# A nanobody on the helical face of a DUF1801 protein

The starting design was a 114-residue nanobody set against a DUF1801 domain-containing protein from a Euryarchaeota archaeon. All structures and outcomes described here were computed, and none was measured in an experiment.

Target: MKNDKFVFLWSQIVELVKLECEGLNIIREQPGDLRIETLEGRPFVTIRIQRRHVGVYLLPLYYHQHLITKYIDELRKGKTTLYFTQNTNVDEVEIRNLIQNCRTMIGRY

Starting binder: QVQLVESGGGLVQAGGSLRLSCAASGSISKYFRVGWYRQAPGKQRELVAAILSIGIIAYADSVKGRFTLSRDNAKNTVYLQMNSLKPEDTAVYYCNVRRRDSYWGQGTQVTVSS

The predicted pose of the binder on its target:
Amino acid sequence: MKNDKFVFLWSQIVELVKLECEGLNIIREQPGDLRIETLEGRPFVTIRIQRRHVGVYLLPLYYHQHLITKYIDELRKGKTTLYFTQNTNVDEVEIRNLIQNCRTMIGRY
Amino acid sequence: QVQLVESGGGLVQAGGSLRLSCAASGSISKYFRVGWYRQAPGKQRELVAAILSIGIIAYADSVKGRFTLSRDNAKNTVYLQMNSLKPEDTAVYYCNVRRRDSYWGQGTQVTVSS
């Protein structure tokens, strides 16, 4: 597995995300790459290990930026991408709440 | 809700082996993380080995090549095979499972003498 230093961080984030994504379509699930779509086939969340970070890509955020808290905004690169590094304080409640709120936007993006 | 009972700890000479077992009172296949942590006197609890999301097994660098994590979902049991033991492996070893909440065993002492 490439880039073992991010495997725990990636797995931690995946665990939080999957907890809130029951019933959605997991279309890719392999080490370092989780991709989930809505039942209608629209992208919802992608979590990937990249060279220097773990990226979380949330398409609902492009259309519903009101969901972004101060904590999430500090992680954001562009409109839809959260950037996690080894130095990131992972606030599990914030992440779970964000995913849950994005899920309520299914059908509105 | 799940109870975890560790066994297999004890006193062993350096270079020896031990096999730890963790029996769960219910299914372990539903958890996203299943594994072992340890805490030596005066140190923080640290990951030893865990089956992470999607079946990735991660090991602490200090144990790679010497320890092997496995599980038997039919028996609701997690195992840690510890080979080539060193005095620095001396610690209380804790079984852990996690989905929304974390559940911990009571711990089993492993002592490695020189």

Residues are numbered sequentially along each chain, without an antibody scheme. The binder lay along the target helix that carries V7 to E20. From CDR2, L52 and A58 rested on target F8, as did framework L47, while S53 made a backbone hydrogen bond to target S11. Binder I54 and I56 reached target W10 and P31.

From CDR1, F32 lay across target E15, K18 and L19, and R33 paired with E15. The CDR3 arginines R98, R99 and R100 formed salt bridges with target E92, E22 and E20 respectively, and framework K64 formed one with target D4. Each round applied one or more swaps to the best design so far, called the reference.

## The CDR2 loop and its flanks

Round 1 tried I54L, at an isoleucine that packed against target W10, E29, Q30 and P31. With the swap in place, predicted binding was about the same, and the reference was kept. Leucine touched the same residues, although binder I56 lost contact with W10. The two nonpolar isomers apparently served equally well in this setting.

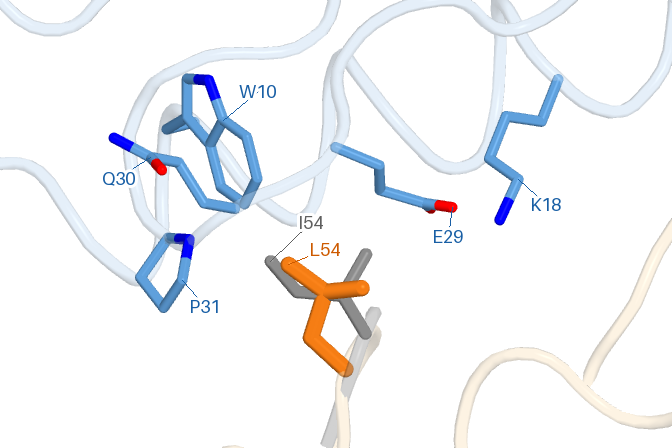
I54L near target W10, E29, Q30 and P31, with the old side chain gray, the new one orange and target residues blue. Each close-up shows one of several predicted models, with close polar atoms joined by dashes; the discussion ignores those that don't recur across predictions.

Round 2 made R100T, replacing an arginine that lay on target L19 and paired with E20, close to the like charge of target R96. The variant's computed binding was judged far worse than that of the reference. It could not be placed with confidence, so its contacts were unknown. Threonine is short and neutral, and probably could replace neither the arginine's reach nor its charge.

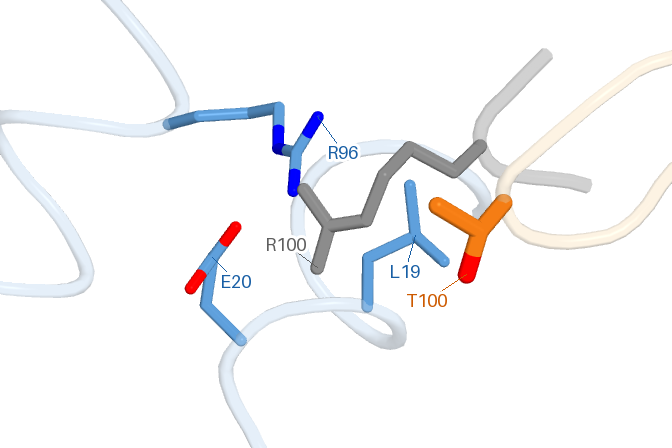
R100T with target L19, E20 and R96.

Round 3 combined F32L/A58P. The phenylalanine had covered target E15, K18 and L19, and the alanine had touched target F8. When the pair was introduced, predicted binding declined steeply, and no reliable arrangement emerged. Loss of the broad ring or proline's constraint on the backbone could have been responsible.

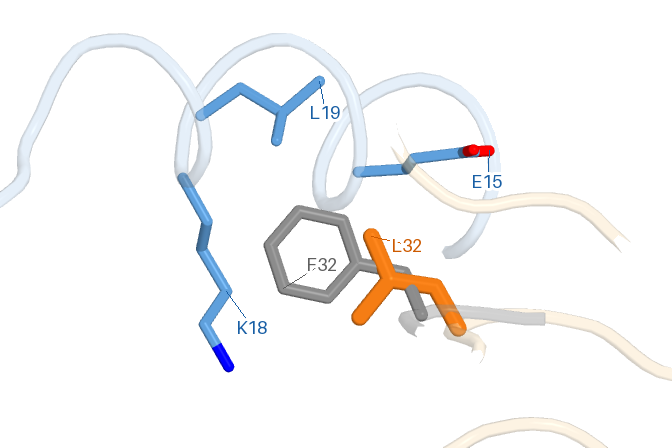
F32L with target E15, K18 and L19.

Round 4 brought I54V/I56L to the isoleucines that shared target W10 and P31, the first also touching E29 and Q30 and the second V7. In modelled binding, the pair made the binder superior to the reference, and both swaps were carried forward. Each new side chain kept its predecessor's partners, so the contacts did not explain the gain or assign it to either swap.

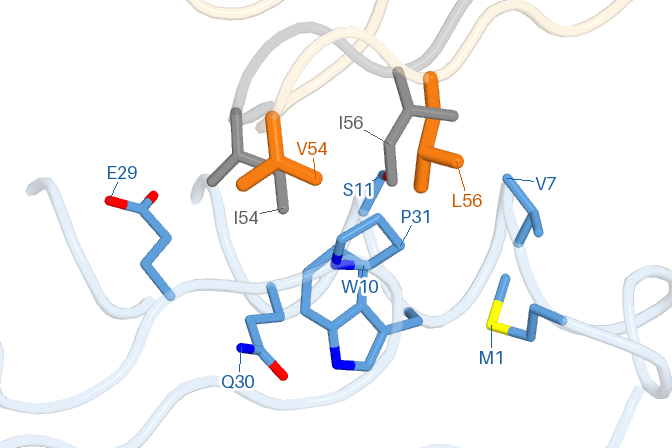
I54V/I56L with target V7, W10, E29, Q30 and P31.

## The arginines and the target's glutamates

Round 5 tried R33L/R99A. Binder R33 had rested on target F8 and paired with E15, while R99 had paired with target E22. With these swaps in place, the binder was predicted to bind far worse. It adopted a different pose, in which L33 only grazed target V7 and F8, and A99 grazed F8. Removing the positive charges may have released the anchors that oriented it on the acidic surface.

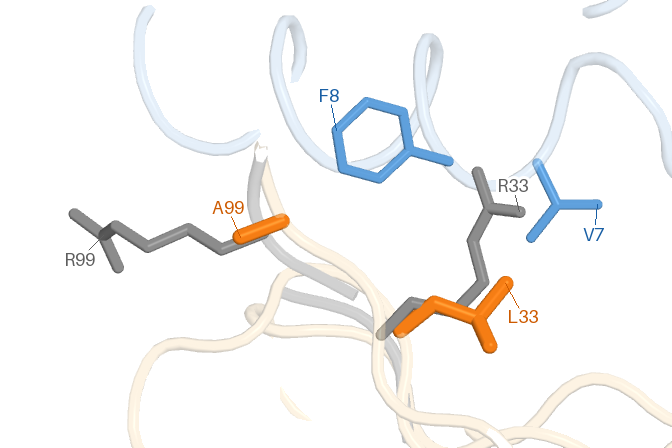
R33L/R99A near target V7 and F8, with the old binder laid onto the new pose.

Round 6 made F32L/R98W, changing the ring over target E15, K18 and L19 and the arginine paired with target E92. Compared with the reference, the variant was judged far worse in predicted binding, and its placement was uncertain. F32L had now appeared in two poor variants, but never alone, and the loss of charge opposite E92 was another plausible cause.

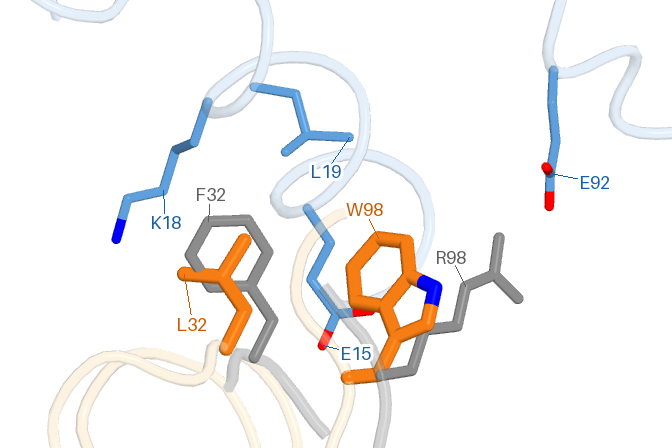
F32L/R98W with target E15, K18, L19 and E92.

Round 7 combined L56Y/R100H. The leucine had sat among target V7, W10 and P31, and the arginine had engaged target L19 and E20. Once the swaps were introduced, modelled binding fell sharply, leaving no trustworthy structure. The result echoed the earlier removal of R100, though a bulky tyrosine might also have crowded its site.

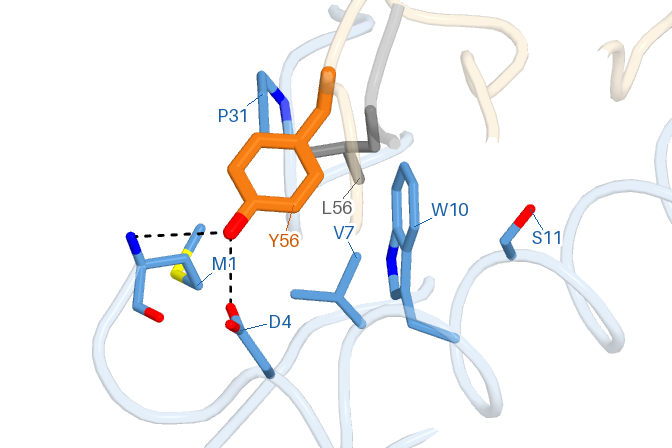
L56Y with target V7, W10, P31 and their neighbours.

## Between target P31 and E15

Round 8 made V54L, at the valine touching target W10, E29, Q30 and P31. The swap made the binder superior in expected binding, and this variant became the reference. Leucine kept E29, Q30 and P31 but left W10, while binder L52 gained target V7 and binder A58 regained target F8, suggesting that the loop had settled differently. Leucine at 54 had brought no gain alongside I56 in round 1, so its value may have depended on having L56 beside it.

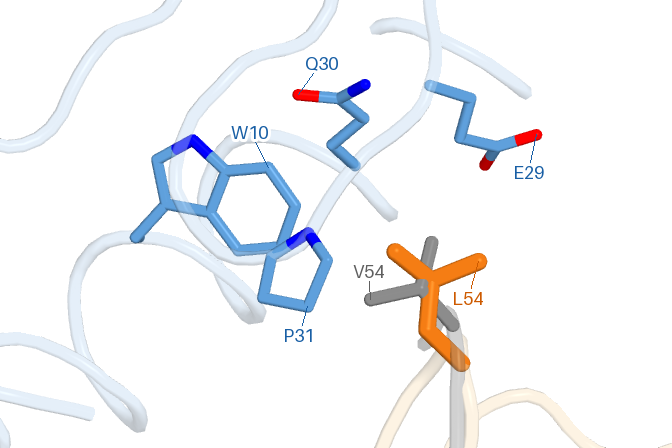
V54L with target W10, E29, Q30 and P31.

Round 9 tried R33H alone, at the arginine that lay against target F8 and formed a salt bridge with E15. With histidine there, predicted binding was far weaker. H33 hydrogen-bonded to target S11 and touched Q12, binder S53 gained a hydrogen bond to target E15, and binder R100 came against target R96. These additions apparently could not make up for the lost ion pair and the packing on F8.

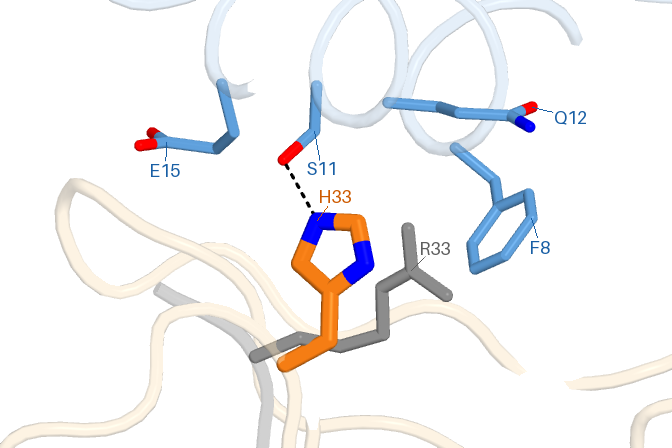
R33H with target F8, S11, Q12 and E15.

Round 10 combined L52K/L54V. Binder L52 had covered target V7, F8 and S11, and L54 had met target E29, Q30 and P31. The variant's computed binding was judged far worse, and no dependable pose was found. Valine had been tolerated at 54 before, so suspicion fell mainly on placing a charged lysine against a largely nonpolar patch, although that swap was not tested alone.

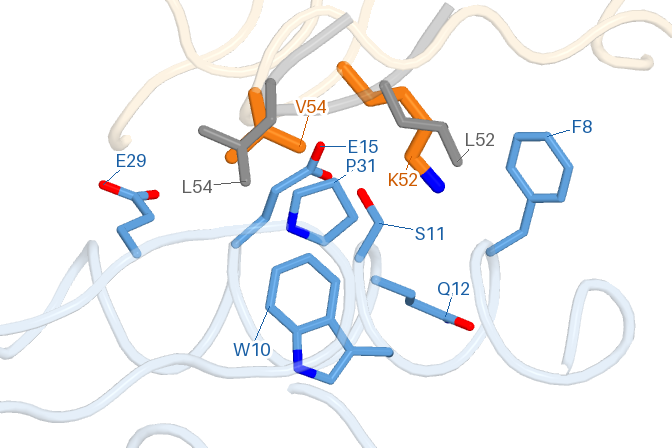
L52K/L54V with target F8, W10, S11, E29 and P31.

Round 11 made F32R/L54F, where F32 then touched target E15 and L19, and L54 touched target E29, Q30 and P31. When the pair entered the reference, predicted binding dropped greatly. R32 kept contact with E15 but sat near the positive target K18, and F54 lay against target W10, V14 and E29. Binder R33 lost its packing on E15, and R100 lost its salt bridge to target E20. Both repulsion and added bulk could have disturbed the fit.

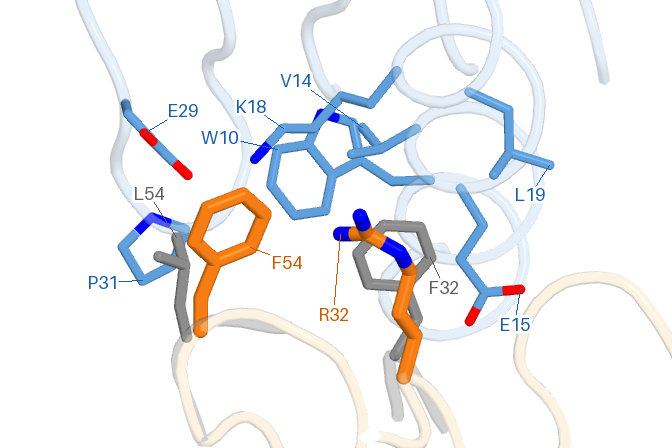
F32R/L54F with target W10, V14, E15, K18, L19 and E29.

Round 12 tried L54F by itself, at the same leucine beside target E29, Q30 and P31. In modelled binding, it left the binder far inferior to the reference. The ring kept those partners and added target W10, so the contacts alone did not explain the loss. A rigid aromatic group may have fitted less well than a branched aliphatic one.

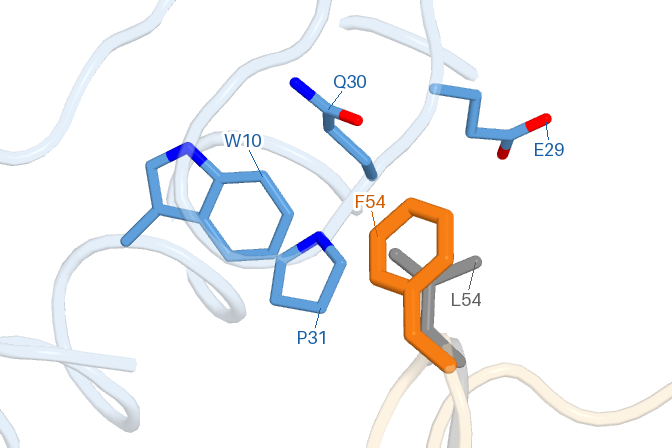
L54F with target W10, E29, Q30 and P31.

Round 13 combined L52V/L54K, changing the leucine on target V7, F8 and S11 and the leucine on target E29, Q30 and P31. With both in place, the binder was expected to bind far worse, and its position on the target was unresolved. Shortening one nonpolar side chain and charging the other probably undermined the packing of CDR2.

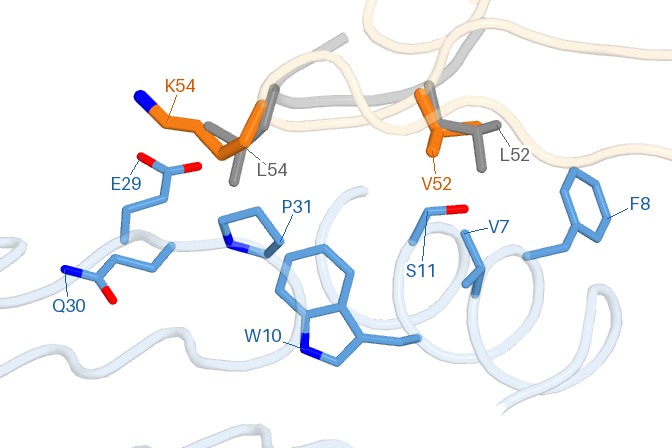
L52V/L54K with target V7, F8, S11, E29, Q30 and P31.

Round 14 made L54Q, again at the leucine facing target E29, Q30 and P31. Set against the reference, its predicted binding was far worse. Glutamine retained these neighbours and hydrogen-bonded to E29. A polar group must shed water to enter an interface, and the new bond probably did not repay that cost.

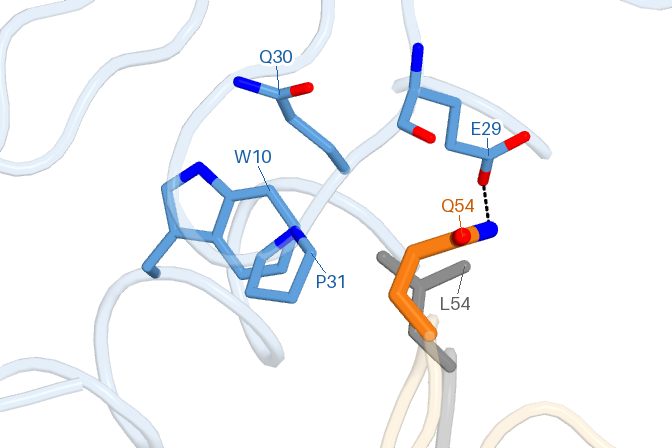
L54Q with target W10, E29, Q30 and P31.

## Around target W10 and V14

Round 15 tried S53V, at a serine that by then only brushed target S11, V14 and E15. When valine was introduced, predicted binding improved greatly, and the variant became the reference. V53 packed against target W10, S11 and V14 and made a backbone hydrogen bond to S11, while binder R98 gained a salt bridge to target E15. A small branched side chain likely filled a nonpolar space that serine had left underused.

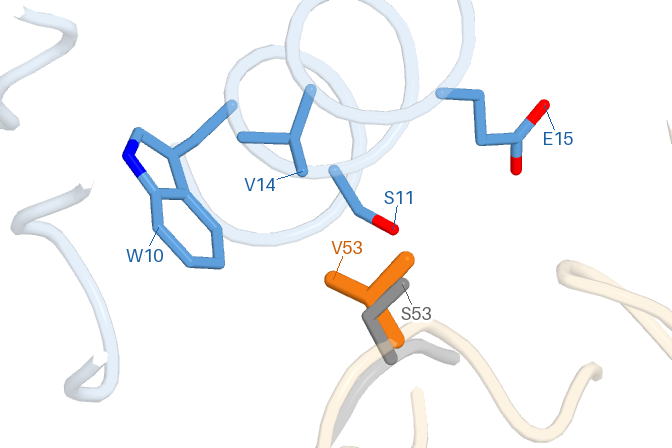
S53V with target W10, S11, V14 and E15.

Round 16 made L54K, at a leucine now touching target W10 as well as E29, Q30 and P31. The swap rendered the binder inferior to the reference in computed binding. Lysine touched only E29 and formed no salt bridge with it. Despite the nearby acid, this site seemed to reward nonpolar packing over opposite charge.

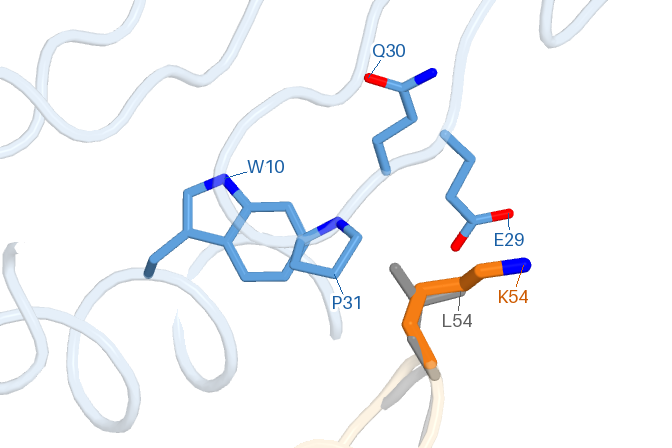
L54K with target W10, E29, Q30 and P31.

Round 17 combined L56D/R98P. The leucine had packed among target V7, W10 and P31, and the arginine had bridged to target E15 and E92. With the pair in place, predicted binding was far poorer, and no credible complex was obtained. Either swap could have done harm, since one brought a charge to a nonpolar site and the other removed a paired charge while constraining CDR3.

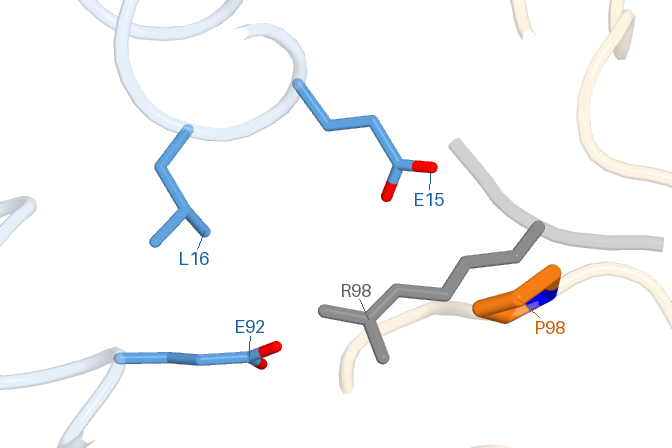
R98P near target E15, L16 and E92, with the variant laid onto the earlier design's pose.

Round 18 tried V53Y/R100E, at the valine on target W10, S11 and V14 and the arginine on target L19 and E20. The variant's modelled binding was judged far worse. Tyrosine hydrogen-bonded to target K18 and E29, and E100 paired with target R96 in place of the old bridge to E20. Elsewhere, binder F32, L54 and R98 lost their respective contacts with target K18, W10 and E15. The new polar pairings seemed to come at the expense of the wider fit, though neither swap could be blamed alone.

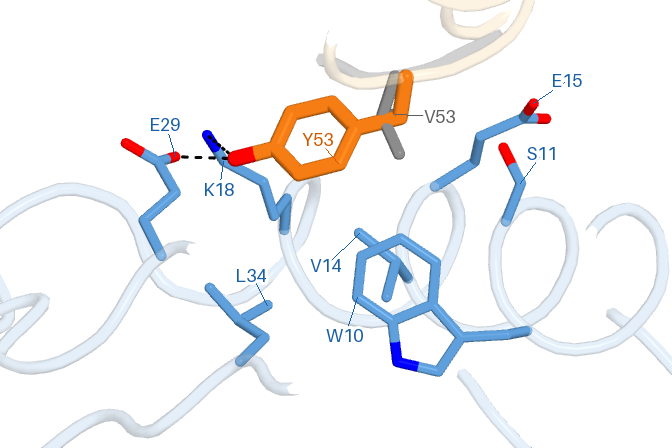
V53Y with target W10, S11, V14, K18 and E29.

Round 19 made L54W, at the leucine lying against target W10, E29, Q30 and P31. When it was introduced, predicted binding declined steeply. Tryptophan touched W10 and target V14 and hydrogen-bonded to E29, but it left Q30 and P31, and binder V53 lost its backbone bond to target S11. The large ring probably displaced the loop.

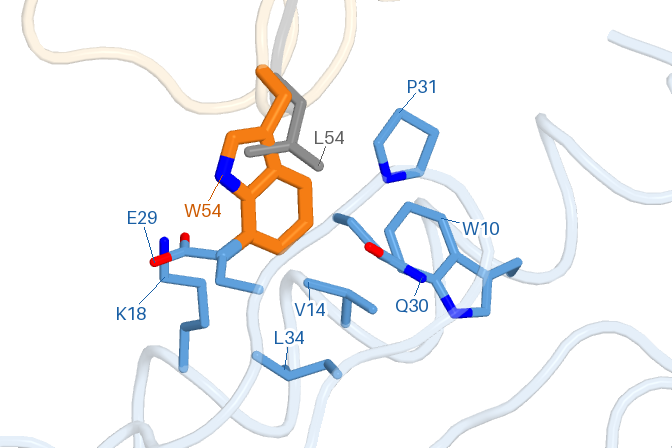
L54W with target W10, V14, E29, Q30 and P31.

## The interface as a whole

The best design was the reference from round 15, which differed from the start by S53V/I54L/I56L. It was predicted to bind far better than the starting design, with a confidently modelled interface.

Final binder: QVQLVESGGGLVQAGGSLRLSCAASGSISKYFRVGWYRQAPGKQRELVAAILVLGLIAYADSVKGRFTLSRDNAKNTVYLQMNSLKPEDTAVYYCNVRRRDSYWGQGTQVTVSS

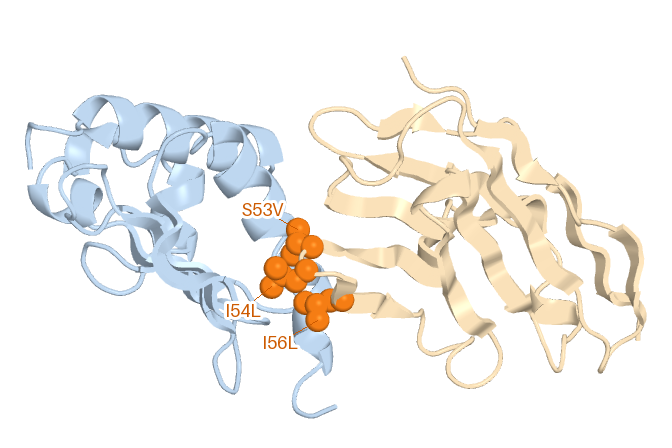
The final complex, with the target pale blue, the binder pale orange and the side chains that differ from the start as orange spheres.

The predictions favored a compact, nonpolar CDR2. That meant valine at binder position 53 against target W10 and V14, with its backbone bond to S11 intact, and leucines at 54 and 56 around target W10 and P31. Binder L47, L52 and A58 covered target F8, and F32 lay over target E15, K18 and L19. The case for keeping those residues was less direct, because L47 was never varied and the others changed only in pairs.

Beside this core, the predictions favored long, positive side chains facing the target's glutamates. Single swaps supported binder R33 opposite target E15 and binder R100 opposite target E20. Support for binder R98, which reached target E15 and E92, came only from paired swaps.

The choices to avoid were aromatic, polar or charged residues at binder position 54, the loss of those arginines, and probably charge at 52 or 56. Extra hydrogen bonds were a poor guide to predicted binding, which gained only from modest changes toward or among aliphatic side chains that left the charged anchors in place.